# Fitting a minibinder to a viral alanyl-tRNA synthetase

The surface this binder covers, on the alanyl-tRNA synthetase of Moabitevirus, is made of helices and a short connecting loop. Nonpolar side chains run across it, with charged ones close by.

Target sequence: MYSELSRRNEDVIESKMSEPRQKRMEVVGYKMEVTSMYSGNQVFPGDRLFELKATHGVPLEISVAAILNKGKVIDWGQFIEQARRNKFWDFQILDMITNAVQDAGTDPDYIAGVVERTKFYMLKNPLLNKSK

The starting design, a helical minibinder of 81 residues: SPITEEERNFLRAQLRLIREYLASGMSMSREEIERKLEEIKDKHASPELVDLYEIFKYVMRSGDEKLIRKYLRYAERRIRQ

Predicted structure:
């Protein structure tokens, strides 16, 4: 087993991260706080995913489908931070991610897991602490 | 962002293959598709375009006409930038 760790805002994490819920955060291959648990070959960097969208214009759902088809996991935390740097609001980023995983035709448990973890990431890493 | 000439030439090669595949009613053999994918990779696989190549390869291997046409529309739009 493993504990992963939102090191910031530990009181909130502890209240929401009972022992059974730690396993849930890791089941979908969502890798924000525990990137060391996956080999480097199995993780697609979220900033590279953002570059495919922002620089090359590739529809995000196509990139997501391709990456997941290769058996890789996406570092959505890196995607979120790159989108923040590019002046997207968190609600816009959540919409982009939600639509992409839905439109990529992924299974409902993956979709729900990514959406829930994205909201949790944004709560634990608020934009005010980084941009004000 | 503005397209480079290198990326434009890469997309031209992709469009040529996609259009050939769709015109055949998606009847080109797997071996022929794989061969043409490798030719495109060998001619255009700069480090900056590797991720885009992998997306294109996934699309061509999908056998999904809706996905292929969605990518075609993207590539046609991008090449004009």

Every structure and binding effect described here is computed, and none has been measured.

At the start, binder helix 3 lies against the target's Phe44, Leu52 and Ala66, while helix 4 covers the target from His56 to Ile62. Mutations always refer to the binder, and each round builds on the running best.

## Round 1: Glu7Phe, Lys70Gln, Tyr71Arg

What happens when helices 1 and 4 change together?

Prediction: The variant ranks far worse than the start. Binder Glu7 had hydrogen-bonded to target His56, binder Lys70 had paired with target Glu61, and both helix 4 residues had rested on target Ile62. No reliable pose emerges to show which change matters.

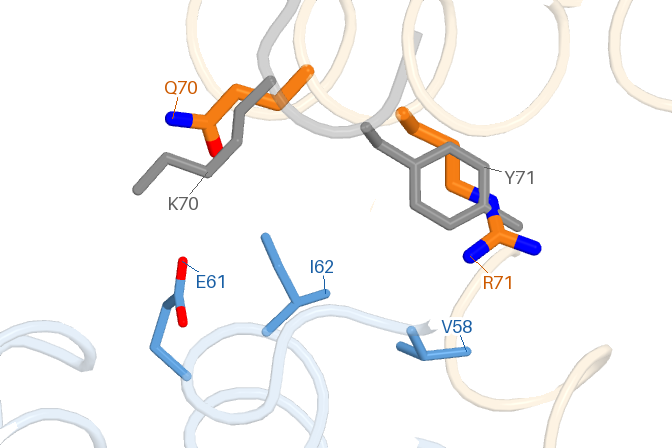
Lys70Gln and Tyr71Arg, with old side chains gray, new ones orange, and target Val58, Glu61 and Ile62 blue. Only one of the repeated predictions is pictured each time, with dashes for its possible hydrogen bonds; the discussion ignores those that don't recur across predictions.

## Round 2: Leu67Thr

How does a smaller, more polar residue fare in helix 4?

Prediction: It scores level with the start, so leucine stays. Threonine only grazes target Ile62, where leucine had packed, suggesting that this contact is dispensable here.

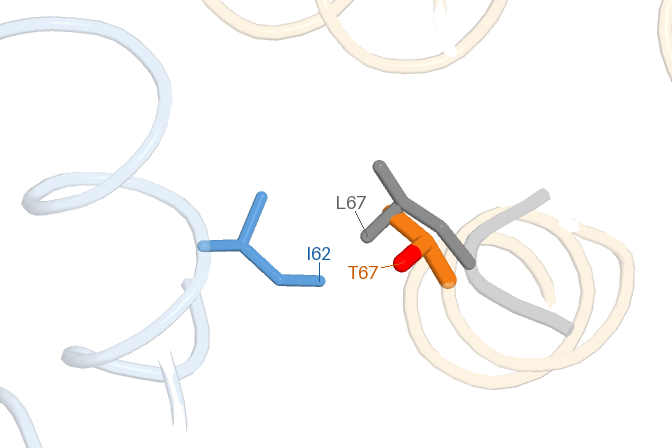
Leu67Thr beside target Ile62.

## Round 3: Glu7Tyr

What does an aromatic ring do in helix 1?

Prediction: The design scores far below the start. Tyrosine keeps the hydrogen bond to target His56 and adds packing, while binder Ser1 loses its bond to the backbone of target Thr55. These contacts hardly explain so large a drop.

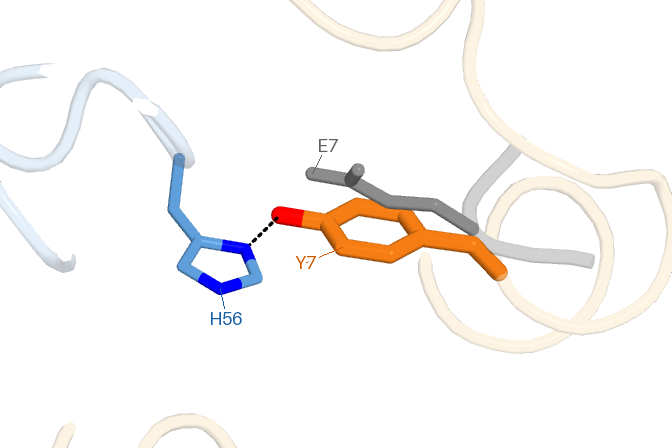
Glu7Tyr beside target His56.

## Round 4: Glu7Asp, Tyr58Ile, Tyr71Trp

What comes of resizing side chains on three helices?

Prediction: The result ranks far worse. The shorter Asp7 lets go of target His56, Ile58 meets target Ala66 and Lys70, and Trp71 reaches target Val58 as well as Ile62. The pose shifts, and no single mutation can be blamed.

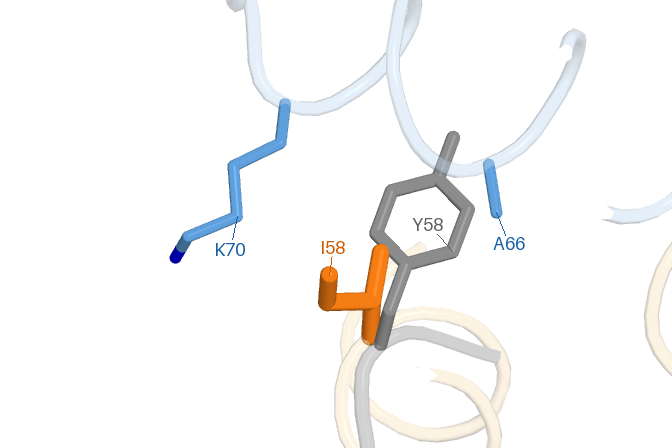
Tyr58Ile near target Ala66 and Lys70, with the old binder overlaid on the new pose.

## Round 5: Leu52His, Glu54Lys, Leu67Ile

How does this trio, with its charge reversal in helix 3, compare?

Prediction: It scores below the start. His52 settles against target His56 and Val58, and binder position 67 trades target Ile62 for Ala65. Position 54 gives up a salt bridge to target Lys70 and puts a positive charge near target Arg48, which may repel it.

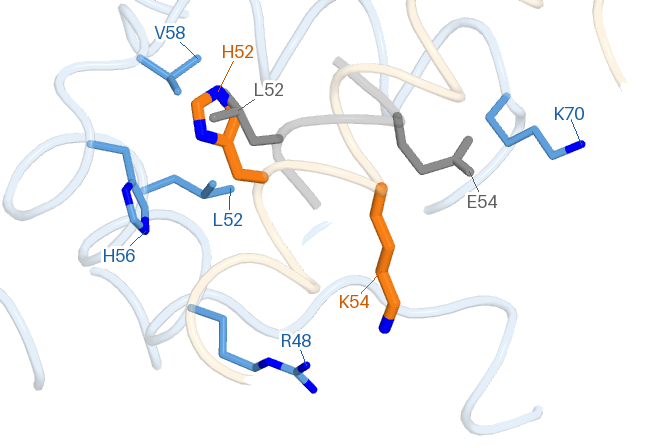
Leu52His and Glu54Lys among target Arg48, His56, Val58 and Lys70.

## Round 6: Tyr58Glu

What if an acid replaces this helix 3 ring?

Prediction: The ranking hardly moves, and tyrosine stays. Glutamate lies against target Ala66 and Lys70, where tyrosine covered Ala65, Ala66 and Asn69. In this pose the ring appears replaceable.

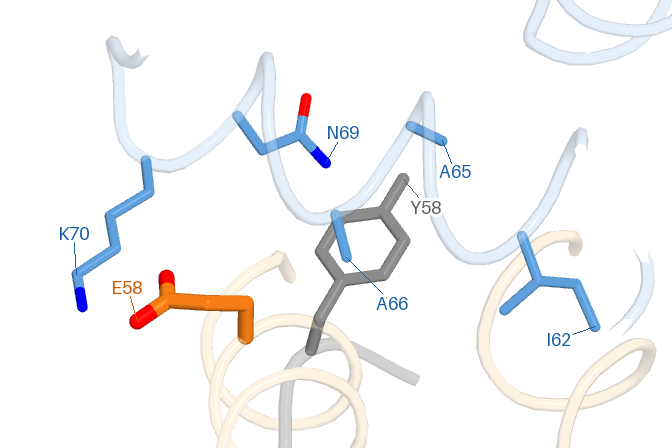
Tyr58Glu near target Ala65, Ala66, Asn69 and Lys70.

## Round 7: Leu52Val, Leu67Lys, Tyr71Arg

What follows from trimming helix 3 and adding positive charge to helix 4?

Prediction: This combination ranks far worse, with no dependable pose. Binder Leu67 and Tyr71 had both touched target Ile62, a nonpolar side chain that plausibly makes a poor neighbor for two new charges.

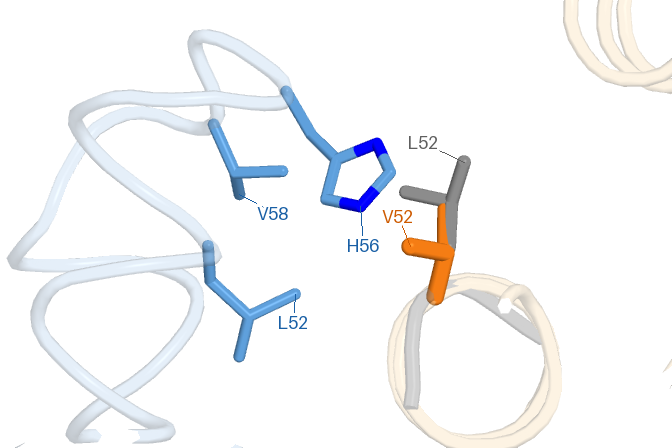
Leu52Val overlaid on the earlier pose, near target Leu52, His56 and Val58.

## Round 8: Ser1Asn, Asp51Glu, Lys70Leu

How does the binder respond to replacing three polar residues?

Prediction: It scores far below the start and cannot be placed with confidence. The originals had bonded to target Thr55, Arg48 and Glu61, respectively. Leucine cannot form a salt bridge, and the longer glutamate may misplace its charge.

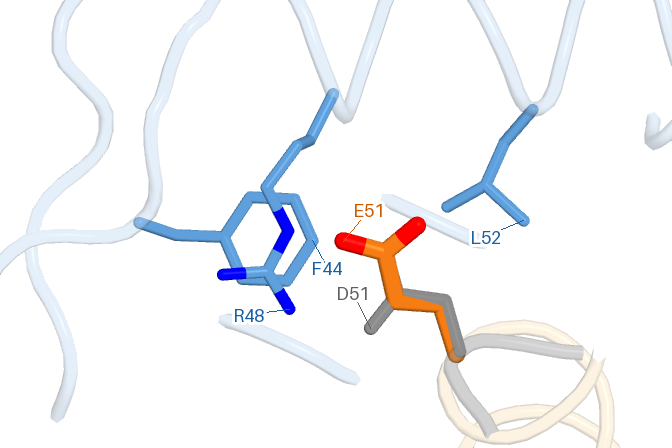
Asp51Glu overlaid on the earlier pose, near target Phe44, Arg48 and Leu52.

## Round 9: Leu67Trp

What does extra bulk do in helix 4?

Prediction: Tryptophan ranks worse than leucine. It keeps target Ile62 and also reaches Glu61, Ala65 and Ala104. Since the small threonine was tolerated, the large ring may fit awkwardly despite touching more.

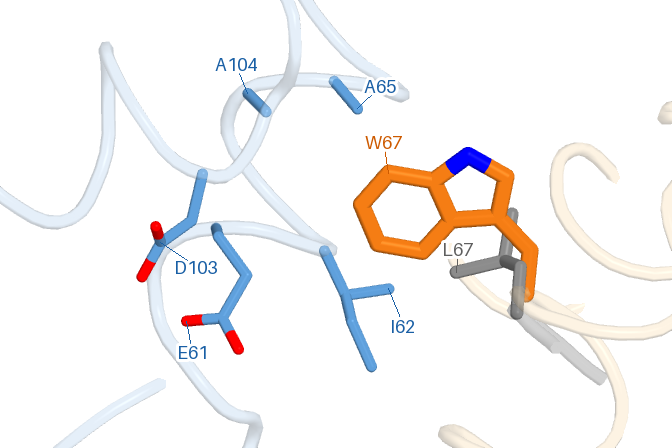
Leu67Trp among target Glu61, Ile62, Ala65 and Ala104.

## Round 10: Glu54Met

What if this helix 3 acid becomes nonpolar?

Prediction: The design ranks better and becomes the running best. The salt bridge to target Lys70 disappears, and methionine finds no stable partner in this model. The pose shifts, bringing binder Glu48 and Leu52 to target His56, and binder Ile55 to target Ile67. The gain may come from this reseating.

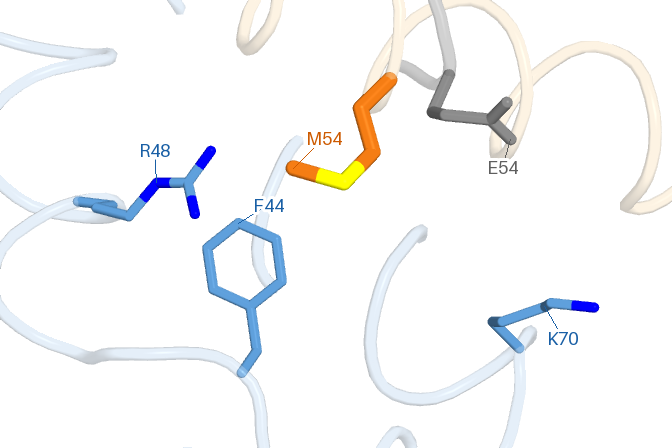
Glu54Met near target Phe44, Arg48 and Lys70.

## Round 11: Ser1Gln, Tyr58Asp, Ile79Leu

With Met54 carried forward, how do changes to helix 3 and both ends fare?

Prediction: They score far below the running best. Tyr58 had come to span target Phe44, Ala66, Ile67, Lys70 and Lys72. In a shifted pose, aspartate pairs with Lys72 but leaves Phe44 and Ile67. Gln1 lacks serine's hydrogen bonds, and position 79 remains without a steady contact.

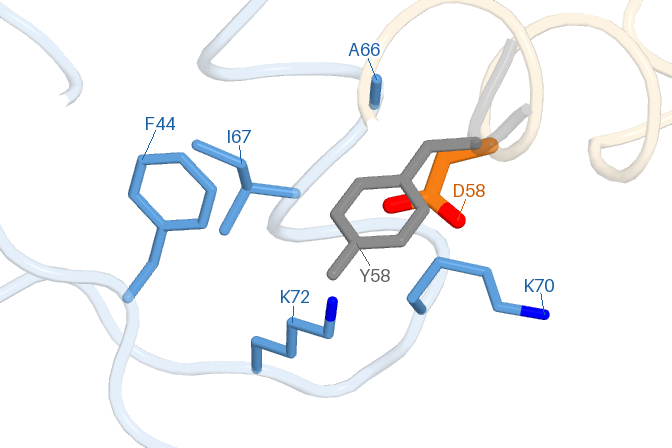
Tyr58Asp among target Phe44, Ile67 and Lys72.

## Round 12: Tyr58Gly

What happens with no side chain here?

Prediction: Glycine ranks worse. It only brushes target Ala66 and Lys70, and the pose moves. The ring's broad packing probably matters more now than in round 6, though glycine may also loosen the helix.

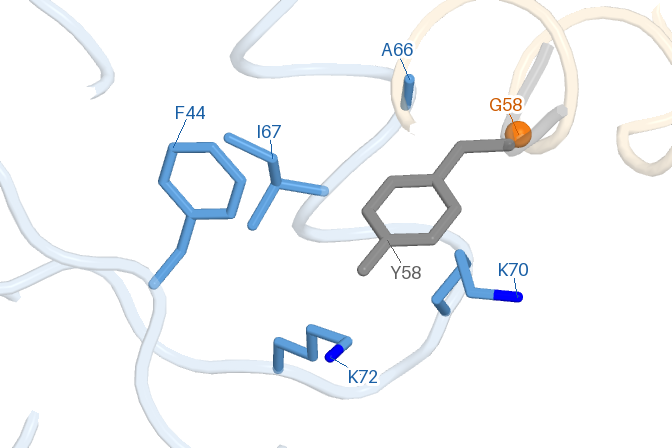
Tyr58Gly near target Phe44, Ala66, Ile67 and Lys70.

## Round 13: Asp51Lys, Leu67Ala, Tyr74Asp

What comes of redistributing charge across helices 3 and 4?

Prediction: The variant scores far below the running best, and its pose is uncertain. Lysine cannot replace the salt bridge from binder Asp51 to target Arg48. Aspartate seems a poor substitute for a ring lying on the target's Gly57, Val58 and Pro59 loop.

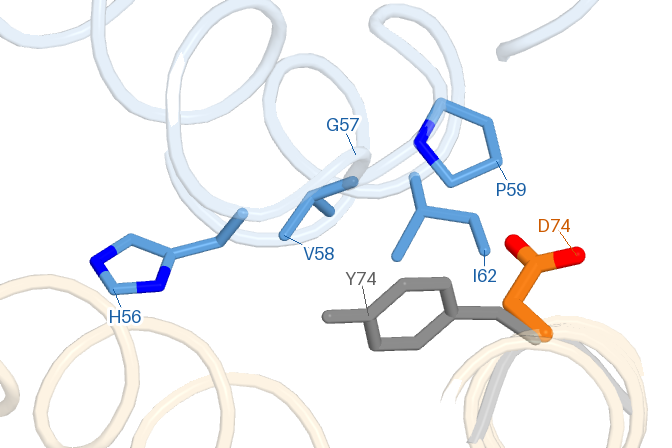
Tyr74Asp overlaid on the earlier pose, near target Gly57, Val58 and Pro59.

## Round 14: Tyr74Trp

How does a larger ring compare at this helix 4 position?

Prediction: It ranks worse than tyrosine. Tryptophan covers the same target loop, but its hydrogen bond goes to the backbone of Gly57 instead of His56. The loop may suit a six-membered ring better.

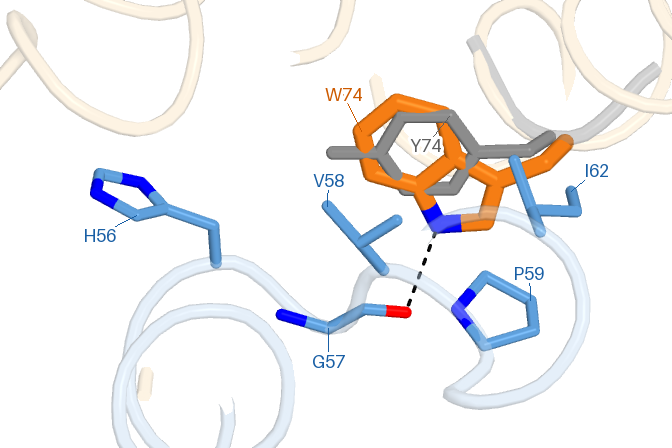
Tyr74Trp by target His56 through Pro59, with the old binder overlaid on the new pose.

## Round 15: Leu52Lys, Leu67Gln, Lys70Phe

What if two leucines turn polar and a lysine turns aromatic?

Prediction: The design ranks far worse, with no trustworthy pose. Binder Leu52 had rested on target His56, and Leu67 on target Ile62, Ala65 and Ala66. Binder Lys70 had bonded to the backbone of target Asp103. Any of these changes could contribute.

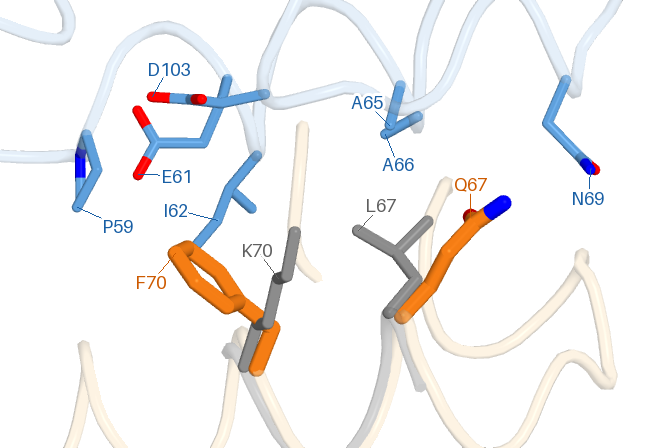
Lys70Phe and Leu67Gln overlaid on the earlier pose, near target Ile62, Ala65 and Asp103.

## Round 16: Glu7Arg, Leu52Ala, Tyr74His

How does one mutation each in helices 1, 3 and 4 play out?

Prediction: Together they score far below the running best. Ala52 still touches target His56, but Arg7 and His74 lack their predecessors' hydrogen bonds to it, and binder Arg78 stops packing there. A looser hold on that histidine is one possible cause.

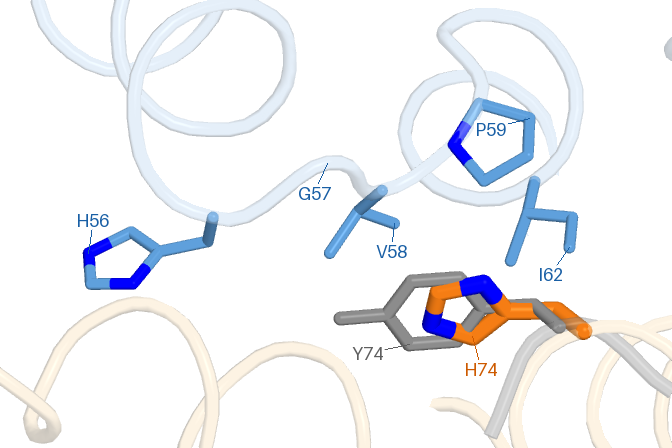
Tyr74His near target His56, Val58, Pro59 and Ile62.

## Round 17: Arg78Lys

Does it matter which positive residue sits here in helix 4?

Prediction: Lysine ranks worse. Arginine hydrogen-bonds to the backbones of target Thr55 and His56, whereas lysine scarcely reaches His56. Binder Ser1 also loses its bond. Arginine's branched tip probably supplies a geometry that charge alone cannot.

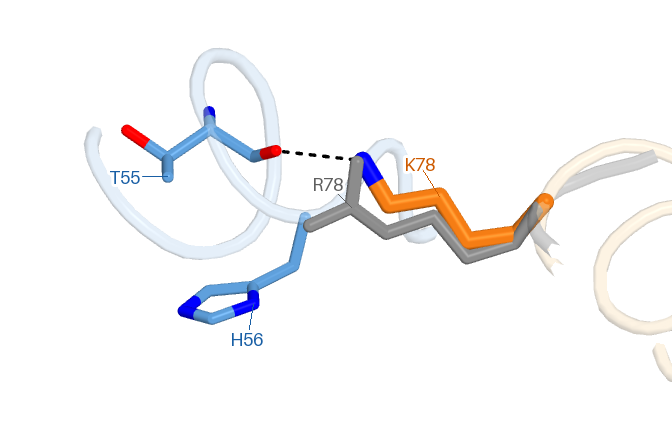
Arg78Lys by target Thr55 and His56, with the old binder overlaid on the new pose.

## Round 18: Tyr21Leu, Leu49Asp, Tyr74Phe

What results from replacing two tyrosines and adding an acid?

Prediction: The variant scores above the running best and takes its place. In a shifted pose, Phe74 still covers the target loop without tyrosine's hydrogen bond. As before, position 21 in helix 1 has no stable contact, and position 49 in helix 3 just skims target His56. The contacts do not explain the gain, which belongs to the set.

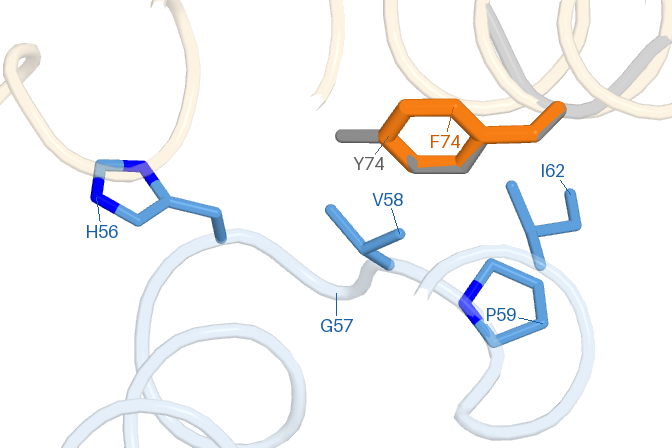
Tyr74Phe by target His56 through Pro59, with the old binder overlaid on the new pose.

## Round 19: Ser1Asn, Lys41Phe, Lys57Arg

How do changes at the N-terminus and in helices 2 and 3 compare?

Prediction: They rank worse and are dropped. The binder adopts a different pose, with Asn1 touching target Thr55 without serine's hydrogen bond. Phe41 and Arg57 find no lasting partners, whereas the lysines had grazed target Asn9 and paired with target Glu10, respectively.

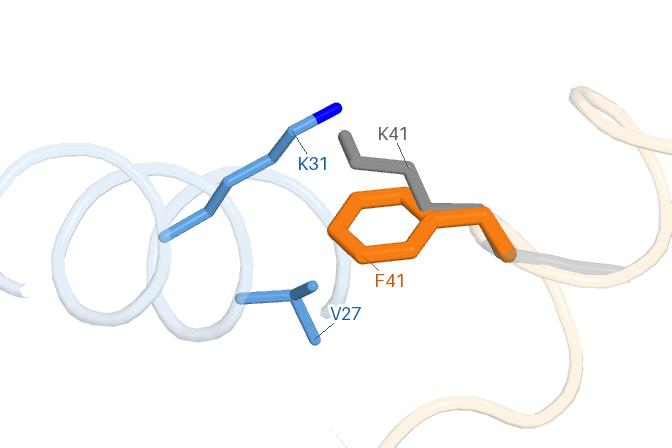
Lys41Phe with target Val27 and Lys31, the old binder overlaid on the new pose.

## The design with Tyr21Leu, Leu49Asp, Glu54Met and Tyr74Phe

The overall best comes from round 18 and ranks far better than the start, with a confidently predicted interface.

Final sequence: SPITEEERNFLRAQLRLIRELLASGMSMSREEIERKLEEIKDKHASPEDVDLYMIFKYVMRSGDEKLIRKYLRFAERRIRQ

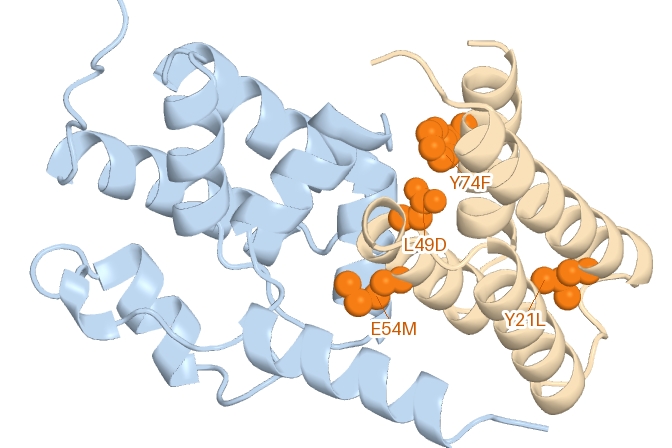
The final complex, with the target pale blue, the binder pale orange and the mutated side chains as orange spheres.

## What this target wants

The predictions favor nonpolar packing from helices 3 and 4. In the final model, binder Met54 meets target Ile13 and Phe44, binder Ile55 meets target Leu52 and Ile67, and binder Tyr58 spreads over the patch around target Phe44 and Ala66. Binder Leu67, Lys70 and Tyr71 surround target Ile62, while a six-membered ring at position 74 covers the target loop and appears not to need a hydroxyl.

Around this core, they favor keeping the polar anchors: binder Asp51 for target Arg48, binder Lys57 for target Glu10, and binder Ser1 and Arg78 for the target backbone around Thr55.

They disfavor tryptophan at binder positions 67 and 74, tyrosine at 7, glycine at 58 and lysine at 78. New charges facing target Ile62 and positive charges near target Arg48 also look risky, though that evidence comes only from combined mutations.